Nanobody design against a staphylococcal IDEAL domain-containing protein

Target, an IDEAL domain-containing protein from Staphylococcus: MENQTDVKRHFIVNSVHTINQLGVELVIEEALKNQRKRELQQLIDAALIDRNEQAFNMYTQEYLKLEEVNVE

Starting nanobody: QVQLQESGGGLVQAGGSLRLSCAVSGSSFLILAMGWYRQAPGKQREFVASITLSGIIDYRDSVKGRFTISRDNAKNTVYLQMNSLKPEDTAVYYCNALVLIIDGGRRLADYWGQGTQVTVSS

The two are predicted to dock like this:
């Protein structure tokens, strides 16, 4: 189901296609990736403190995937 | 295998400063938290400072305001900036890391460095 977050993401995608020839898309995408990494760091810390193994495994998998170029 | 190597210790006069570094080397790991402990002769090892993956920091009360911990996730390195040093800070300082090992399986492990001597003269 679409919600206000989904509508906002749709607007972001359309704006990126318009600006792509200016190179701004790469800056926006890198910023979004870095923001998610920071969120995951917090989620991983919380999962450790709460001893939530399922959440810990899920968030560390996602974090490592975002880091795959830097890990190798 | 993950290995920790401390550096930056030495002899300094009271009121002086030192910066300790601890580099983590190895493959197939994620560092979840890093910290510093210290041990003076004839005493038990004691907590000094820690920093988590997201940057949550904790300090031993006696070093708050004088010591600053930081980490560089890209370099897998933790630092301890020690200012306003006192003779009672004299100890071997040990780096510690909580690490997720991902070499075929998943396991949590604690690693320790060999220590670096800090001596503060009066």
């Amino acid at each position: 189901m679409e919600n206000q977050t989904d509508v906002k993401r749709h607007f972001i995608v359309n704006s990126v296609h318009t600006i792509n020839q200016l190179g701004v898309e790469l800056v926006i995408e890198e910023a979004l990736k870095n923001q998610r990494k920071r969120e995951l760091q917090q989620l991983i810390d919380a999962a450790l403190i709460d001893r939530n193994e399922q959440a810990f495994n899920m968030y560390t998998q996602e974090y490592l995937k975002l880091e795959e170029v830097n890990v190798e | 295998q993950v290995q920790l190597q401390e550096s930056g210790g030495g002899l300094v006069q009271a009121g002086g400063s030192l910066r300790l570094s601890c580099a983590v080397s190895g493959s197939s790991f994620l560092i979840l938290a890093m910290g510093w402990y210290r041990q003076a002769p004839g005493k038990q090892r004691e907590f000094v400072a820690s920093i988590t993956l997201s940057g949550i920091i904790d300090y031993r009360d006696s070093v708050k305001g004088r010591f600053t911990i930081s980490r560089d996730n890209a370099k897998n390195t933790v630092y301890l900036q020690m200012n306003s040093l006192k003779p009672e800070d004299t100890a071997v300082y040990y780096c510690n890391a909580l690490v997720l090992i991902i070499d075929g399986g998943r396991r949590l492990a604690d690693y320790w460095g060999q220590g670096t001597q800090v001596t503060v003269s009066s």

Numbering runs sequentially along each chain and follows no antibody scheme. All structures and binding outcomes here are predicted, and none is measured.

The site is mostly helical. At its polar end, the binder's CDR2 sets T52, L53 and S54 around target Q41, Q42, I44 and D45. A more hydrophobic stretch, formed by target L48, F56, T60, Y63 and L64, receives L30 and L32 from CDR1 and L100, I102 and L108 from CDR3. Binder R106 hydrogen-bonds to target N57 and T60. Each step modifies the incumbent, the best design so far.

1. The predicted effect of L100T/L108N on binding is strongly detrimental. Both CDR3 leucines lie against target F56, with L100 also reaching target T60, and the variant has no reliable bound position. Smaller or more polar side chains probably cover the aromatic ring poorly, though either change could be responsible.

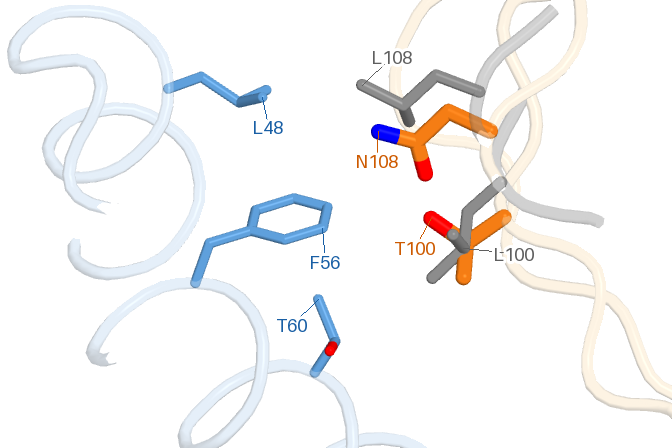
L100T/L108N beside target L48, F56 and T60, with old side chains in gray, new ones in orange and target residues in blue. Throughout, dashed lines are the polar contacts of just the one model drawn; the text follows the consensus of the predictions, so the two can differ.

2. Under I56R/L108R, predicted binding is improved, and this variant becomes the incumbent. Binder R108 keeps the contact with target F56, adds target L48 and forms a salt bridge with target E53. Arginine plausibly suits this spot because its aliphatic stem covers hydrophobic surface while its tip reaches the acid. Binder R56 only grazes target D45 and I49, although its share of the gain cannot be separated. Elsewhere, binder L30 picks up target L64, and binder R106 lets go of target N57.

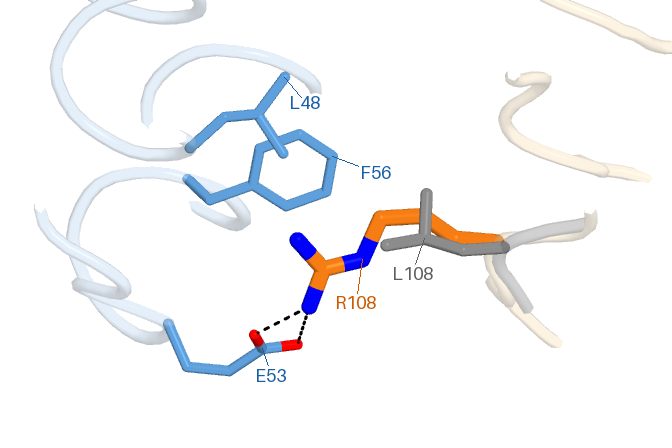
L108R with target L48, E53 and F56.

3. Introduced into the incumbent, L30V/L32R produces a large loss in predicted binding. In CDR1, L30 rests on target Y63 and L64, and L32 on target L48 and F56. The variant cannot be placed with confidence. Valine shortens the reach, while arginine may push a charge into a hydrophobic patch.

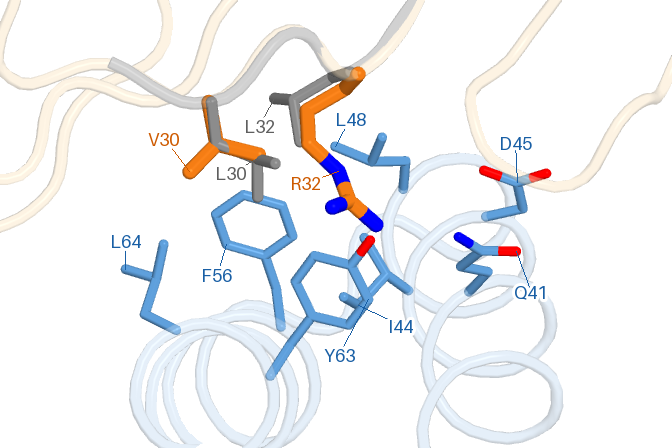
L30V/L32R superimposed on the earlier pose, near target L48, F56, Y63 and L64.

4. Binding after L100Y/R108Y is predicted to be much weaker. The incumbent flanks target F56 with these side chains and pairs R108 with target E53, whereas the variant yields no convincing complex. Tyrosine cannot retain the salt bridge, and the added rings may crowd the site.

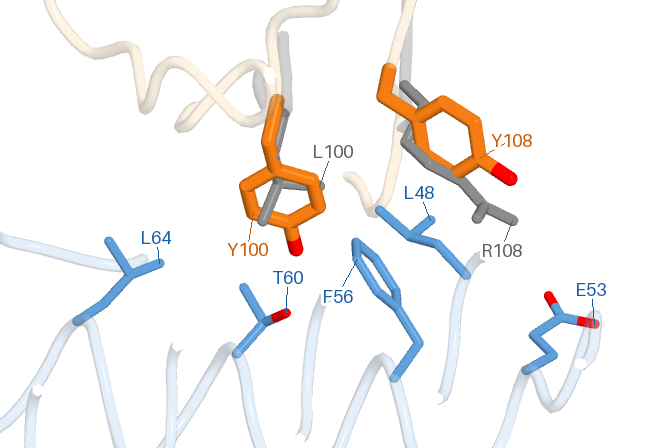
L100Y/R108Y with target L48, E53, F56, T60 and L64.

5. The computed effect of L32M/R108N is very unfavorable. Binder L32 and R108 both cover target L48 and F56, and no dependable pose survives their replacement. Methionine is still hydrophobic, so suspicion falls more on the short, neutral asparagine, which is unlikely to reach target E53, but the pair does not settle this.

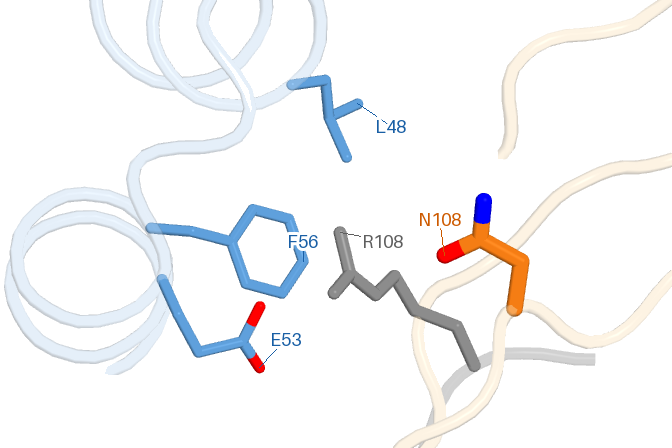
R108N overlaid on the earlier pose, with target L48, E53 and F56.

6. Modelled binding under L30S/L100V is severely impaired. Binder L30 contacts target Y63 and L64, and binder L100 contacts target F56 and T60, while the variant's placement is uncertain. Both changes remove hydrocarbon, which suggests that these loops need some length to reach the helical surface.

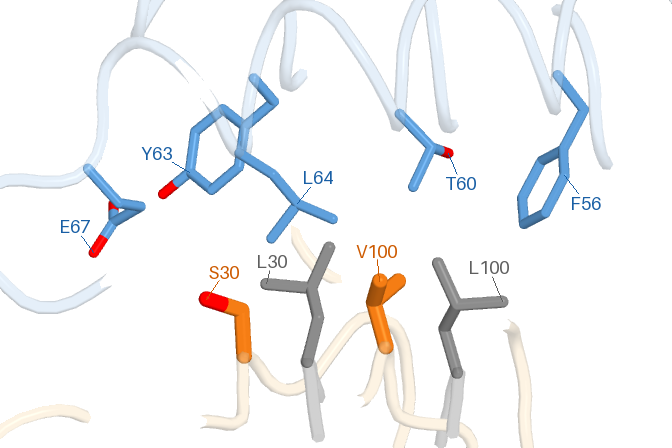
L30S/L100V near target F56, T60, Y63 and L64.

7. In the incumbent, S54T/R106H produces a steep drop in predicted binding. Binder S54 fits against target Q41 and Q42 and hydrogen-bonds to target D45 through backbone and side chain, while binder R106 leans on target Q61. No trustworthy pose emerges for the variant. Threonine retains a hydroxyl, but its extra methyl may not fit, and histidine lacks arginine's reach.

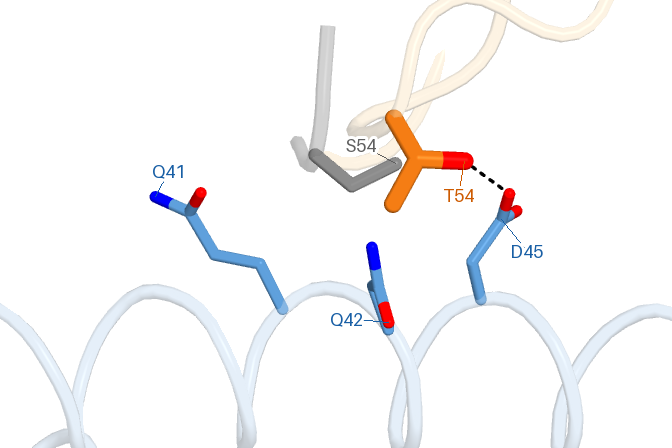
S54T with target Q41, Q42 and D45.

8. Binding after L32K/L53E is expected to be far weaker. Binder L32 sits on target L48 and F56, and binder L53 on target Q41 and I44. With charges in their place, the nanobody finds no well-defined position. Burying either charge would be costly, and the glutamate may also be repelled by target D45.

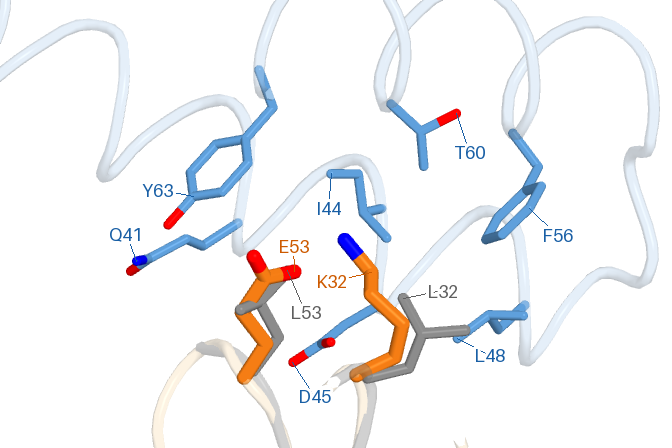
L32K/L53E superimposed on the earlier pose, near target Q41, I44, D45, L48 and F56.

9. The predicted effect of T52F/L98I is favorable, and both changes are carried forward. Binder position 52 trades a hydrogen bond to target D45 for packing across target D45, L48 and I49, and the backbone of binder L53 now bonds to that aspartate. The likely benefit is more hydrophobic burial with the acid still satisfied. In CDR3, I98 brushes target L48 where leucine had no consistent contact, so it may contribute too. Binder R56 settles onto target I49 and binder R106 onto target L64, while binder L30 and L32 lose target L64 and L48, respectively.

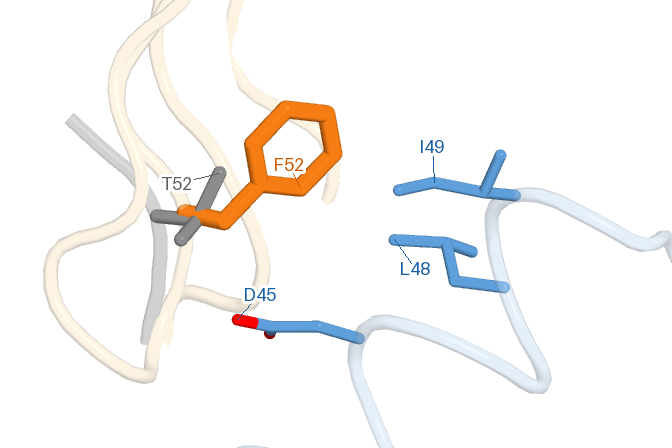
T52F with target D45, L48 and I49.

10. Under F52Q/G104Y, computed binding is greatly impaired. Binder Q52 merely skims target D45, giving up the ring's packing on target L48 and I49. CDR2 rearranges: L53 and S54 lose their backbone bonds to target D45, and S54 leaves target Q41, packs against the aspartate and gains a backbone bond to target Q42. In CDR3, Y104 makes no lasting contact where glycine grazed target E72. The lost ring is a plausible cause, but replacing glycine could also strain the loop.

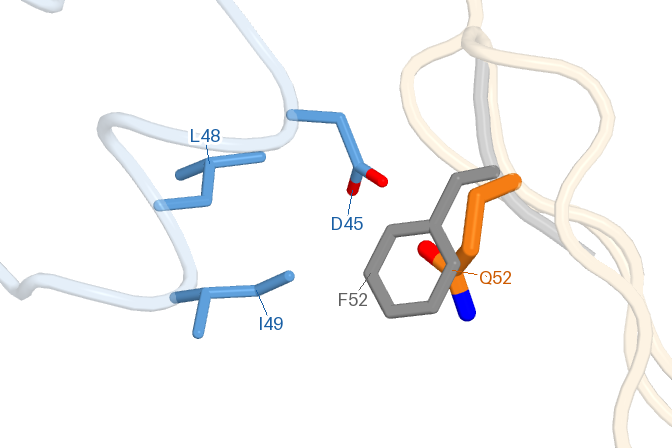
F52Q with target D45, L48 and I49.

11. Introduced into the incumbent, L30I/R106K produces essentially no net change in predicted binding, and the incumbent stays. Binder position 30 shifts from target Y63 to L64. Binder K106 keeps target L64 but gives up arginine's hydrogen bonds to target T60 and the N57 backbone, along with its packing on target Q61 and V71. Those interactions may be dispensable, or offset by new contacts of binder L53 with target Y63 and binder L100 with target L64.

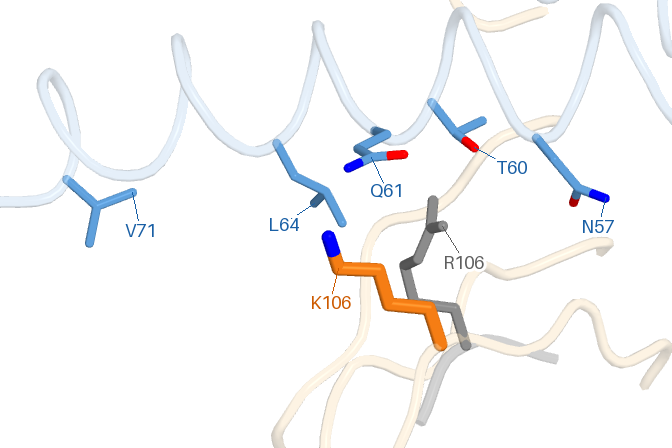
R106K with target N57, T60, Q61, L64 and V71.

12. Binding after S54L/I102M is modelled as much weaker. Binder S54 bonds to target D45 and binder I102 rests on target L64, but the variant has no credible docked arrangement. Leucine removes the hydroxyl and adds bulk at a polar spot, which seems more disruptive than exchanging hydrophobic residues at 102, although neither is tested alone.

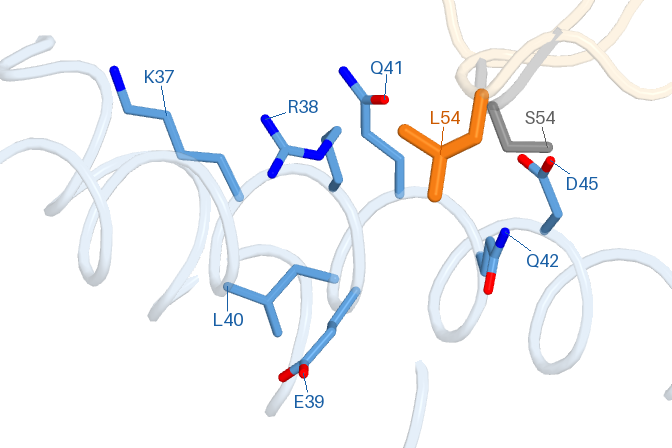
S54L overlaid on the earlier pose, with target residues including Q41, Q42 and D45.

13. The expected effect of G55V/R56L on binding is sharply detrimental. In CDR2, G55 lies just within reach of target D45 and R56 packs against target I49. The variant's binding mode is unresolved. Since the starting design accommodates isoleucine at 56, the glycine is the likelier sensitive point, perhaps because it permits a backbone turn that valine resists.

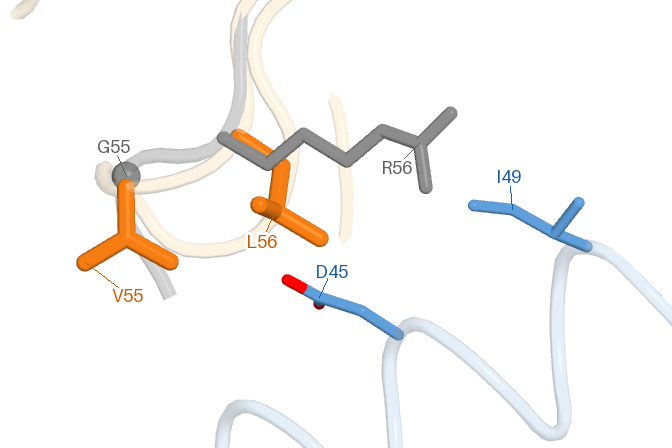
G55V/R56L superimposed on the earlier pose, with target D45 and I49.

14. Predicted binding under R106L/R108L is impaired. Much of the hydrophobic packing persists, with binder L106 on target L64 and V71 and binder L108 on target L48 and F56. What goes is the salt bridge to target E53 and the contacts with target N57, T60 and Q61. Because step 11 sheds the latter at no net cost, the salt bridge is probably the more important loss.

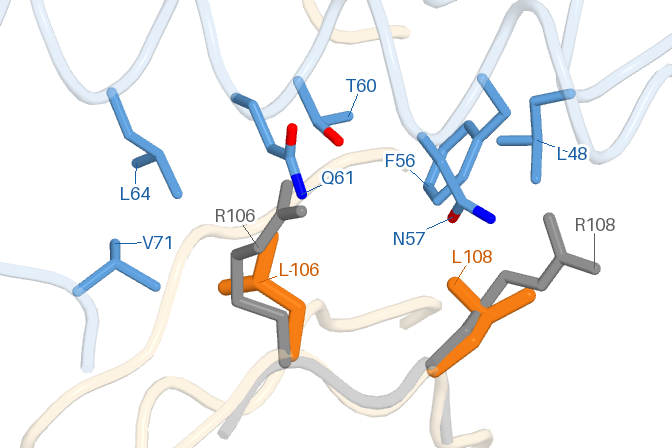
R106L/R108L with target L48, F56, N57, T60, Q61, L64 and V71.

15. Placed in the incumbent, S54M/G104L produces a large loss in computed binding. Binder M54 packs against target Q41, Q42 and D45 and keeps its backbone bond to the aspartate, but the hydroxyl bond is gone. Binder L53 shifts from target I44 to D45, binder F52 loses target D45, and binder L100 moves from target F56 to L64. Binder L104 loses glycine's faint contact with target E72. The missing hydroxyl, the added bulk or a stiffer CDR3 could each underlie the decline.

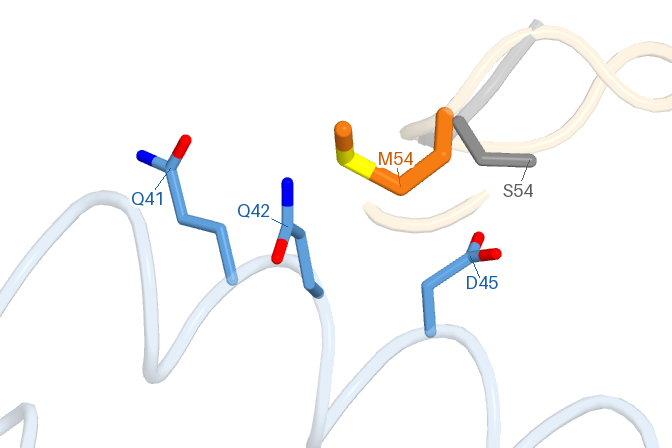
S54M with target Q41, Q42 and D45, the old binder overlaid on the new pose.

16. Binding after L53Y/R108F is predicted to be far weaker. Binder L53 nestles against target Q41 and I44 with its backbone bonded to target D45, and binder R108 spans target L48, F56 and E53. The variant cannot be positioned reliably. Phenylalanine forfeits the salt bridge, and either ring may be too broad for a place that accepts leucine.

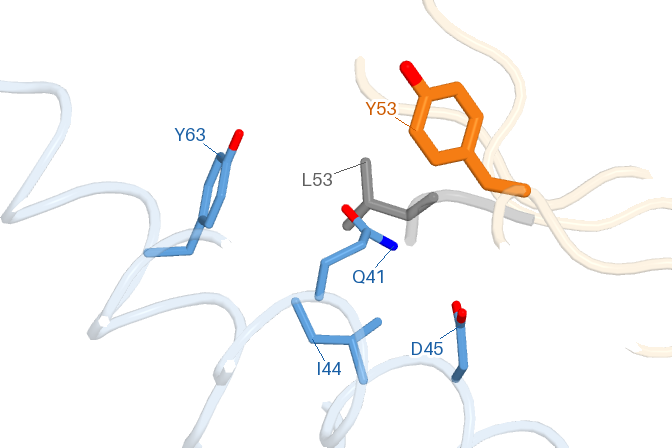
L53Y with target Q41, I44, D45 and Y63.

The best design is the incumbent from step 9, carrying T52F/I56R/L98I/L108R. It is predicted to bind better than the starting nanobody, with moderate confidence in the modelled interface.

Final sequence: QVQLQESGGGLVQAGGSLRLSCAVSGSSFLILAMGWYRQAPGKQREFVASIFLSGRIDYRDSVKGRFTISRDNAKNTVYLQMNSLKPEDTAVYYCNAIVLIIDGGRRRADYWGQGTQVTVSS

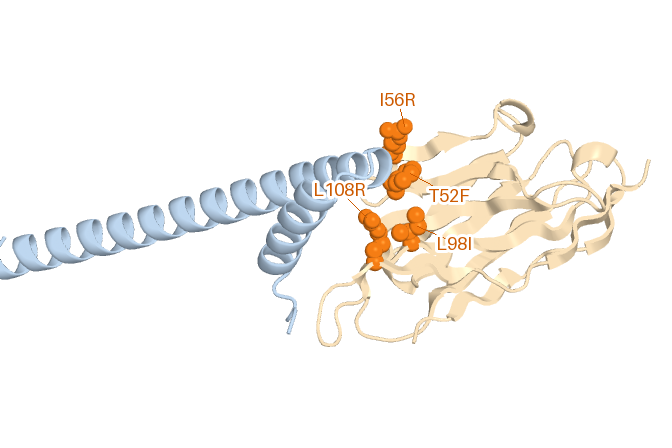
The final complex, with the target in pale blue, the binder in pale orange and side chains that differ from the start as orange spheres.

The predictions favor a binder that covers this target's hydrophobic helical surface while satisfying the acids beside it. In CDR2, that means phenylalanine at 52 over target L48 and I49, leucine at 53 against target I44, and a small serine at 54 bonded to target D45, with R56 alongside on target I49. In CDR3, arginine at 108 both covers target L48 and F56 and pairs with target E53. Aliphatic side chains at binder 30, 32, 100 and 102 complete the packing along target F56, T60, Y63 and L64. There is some latitude at binder 30 and 106, where isoleucine and lysine are tolerated together.

The predictions disfavor charge at binder 32 and 53, anything larger than serine at 54, shorter or aromatic residues at 100, uncharged replacements for R108, and bulky residues in place of G55 or G104. Since every change comes paired with another, these preferences for individual positions remain inferences.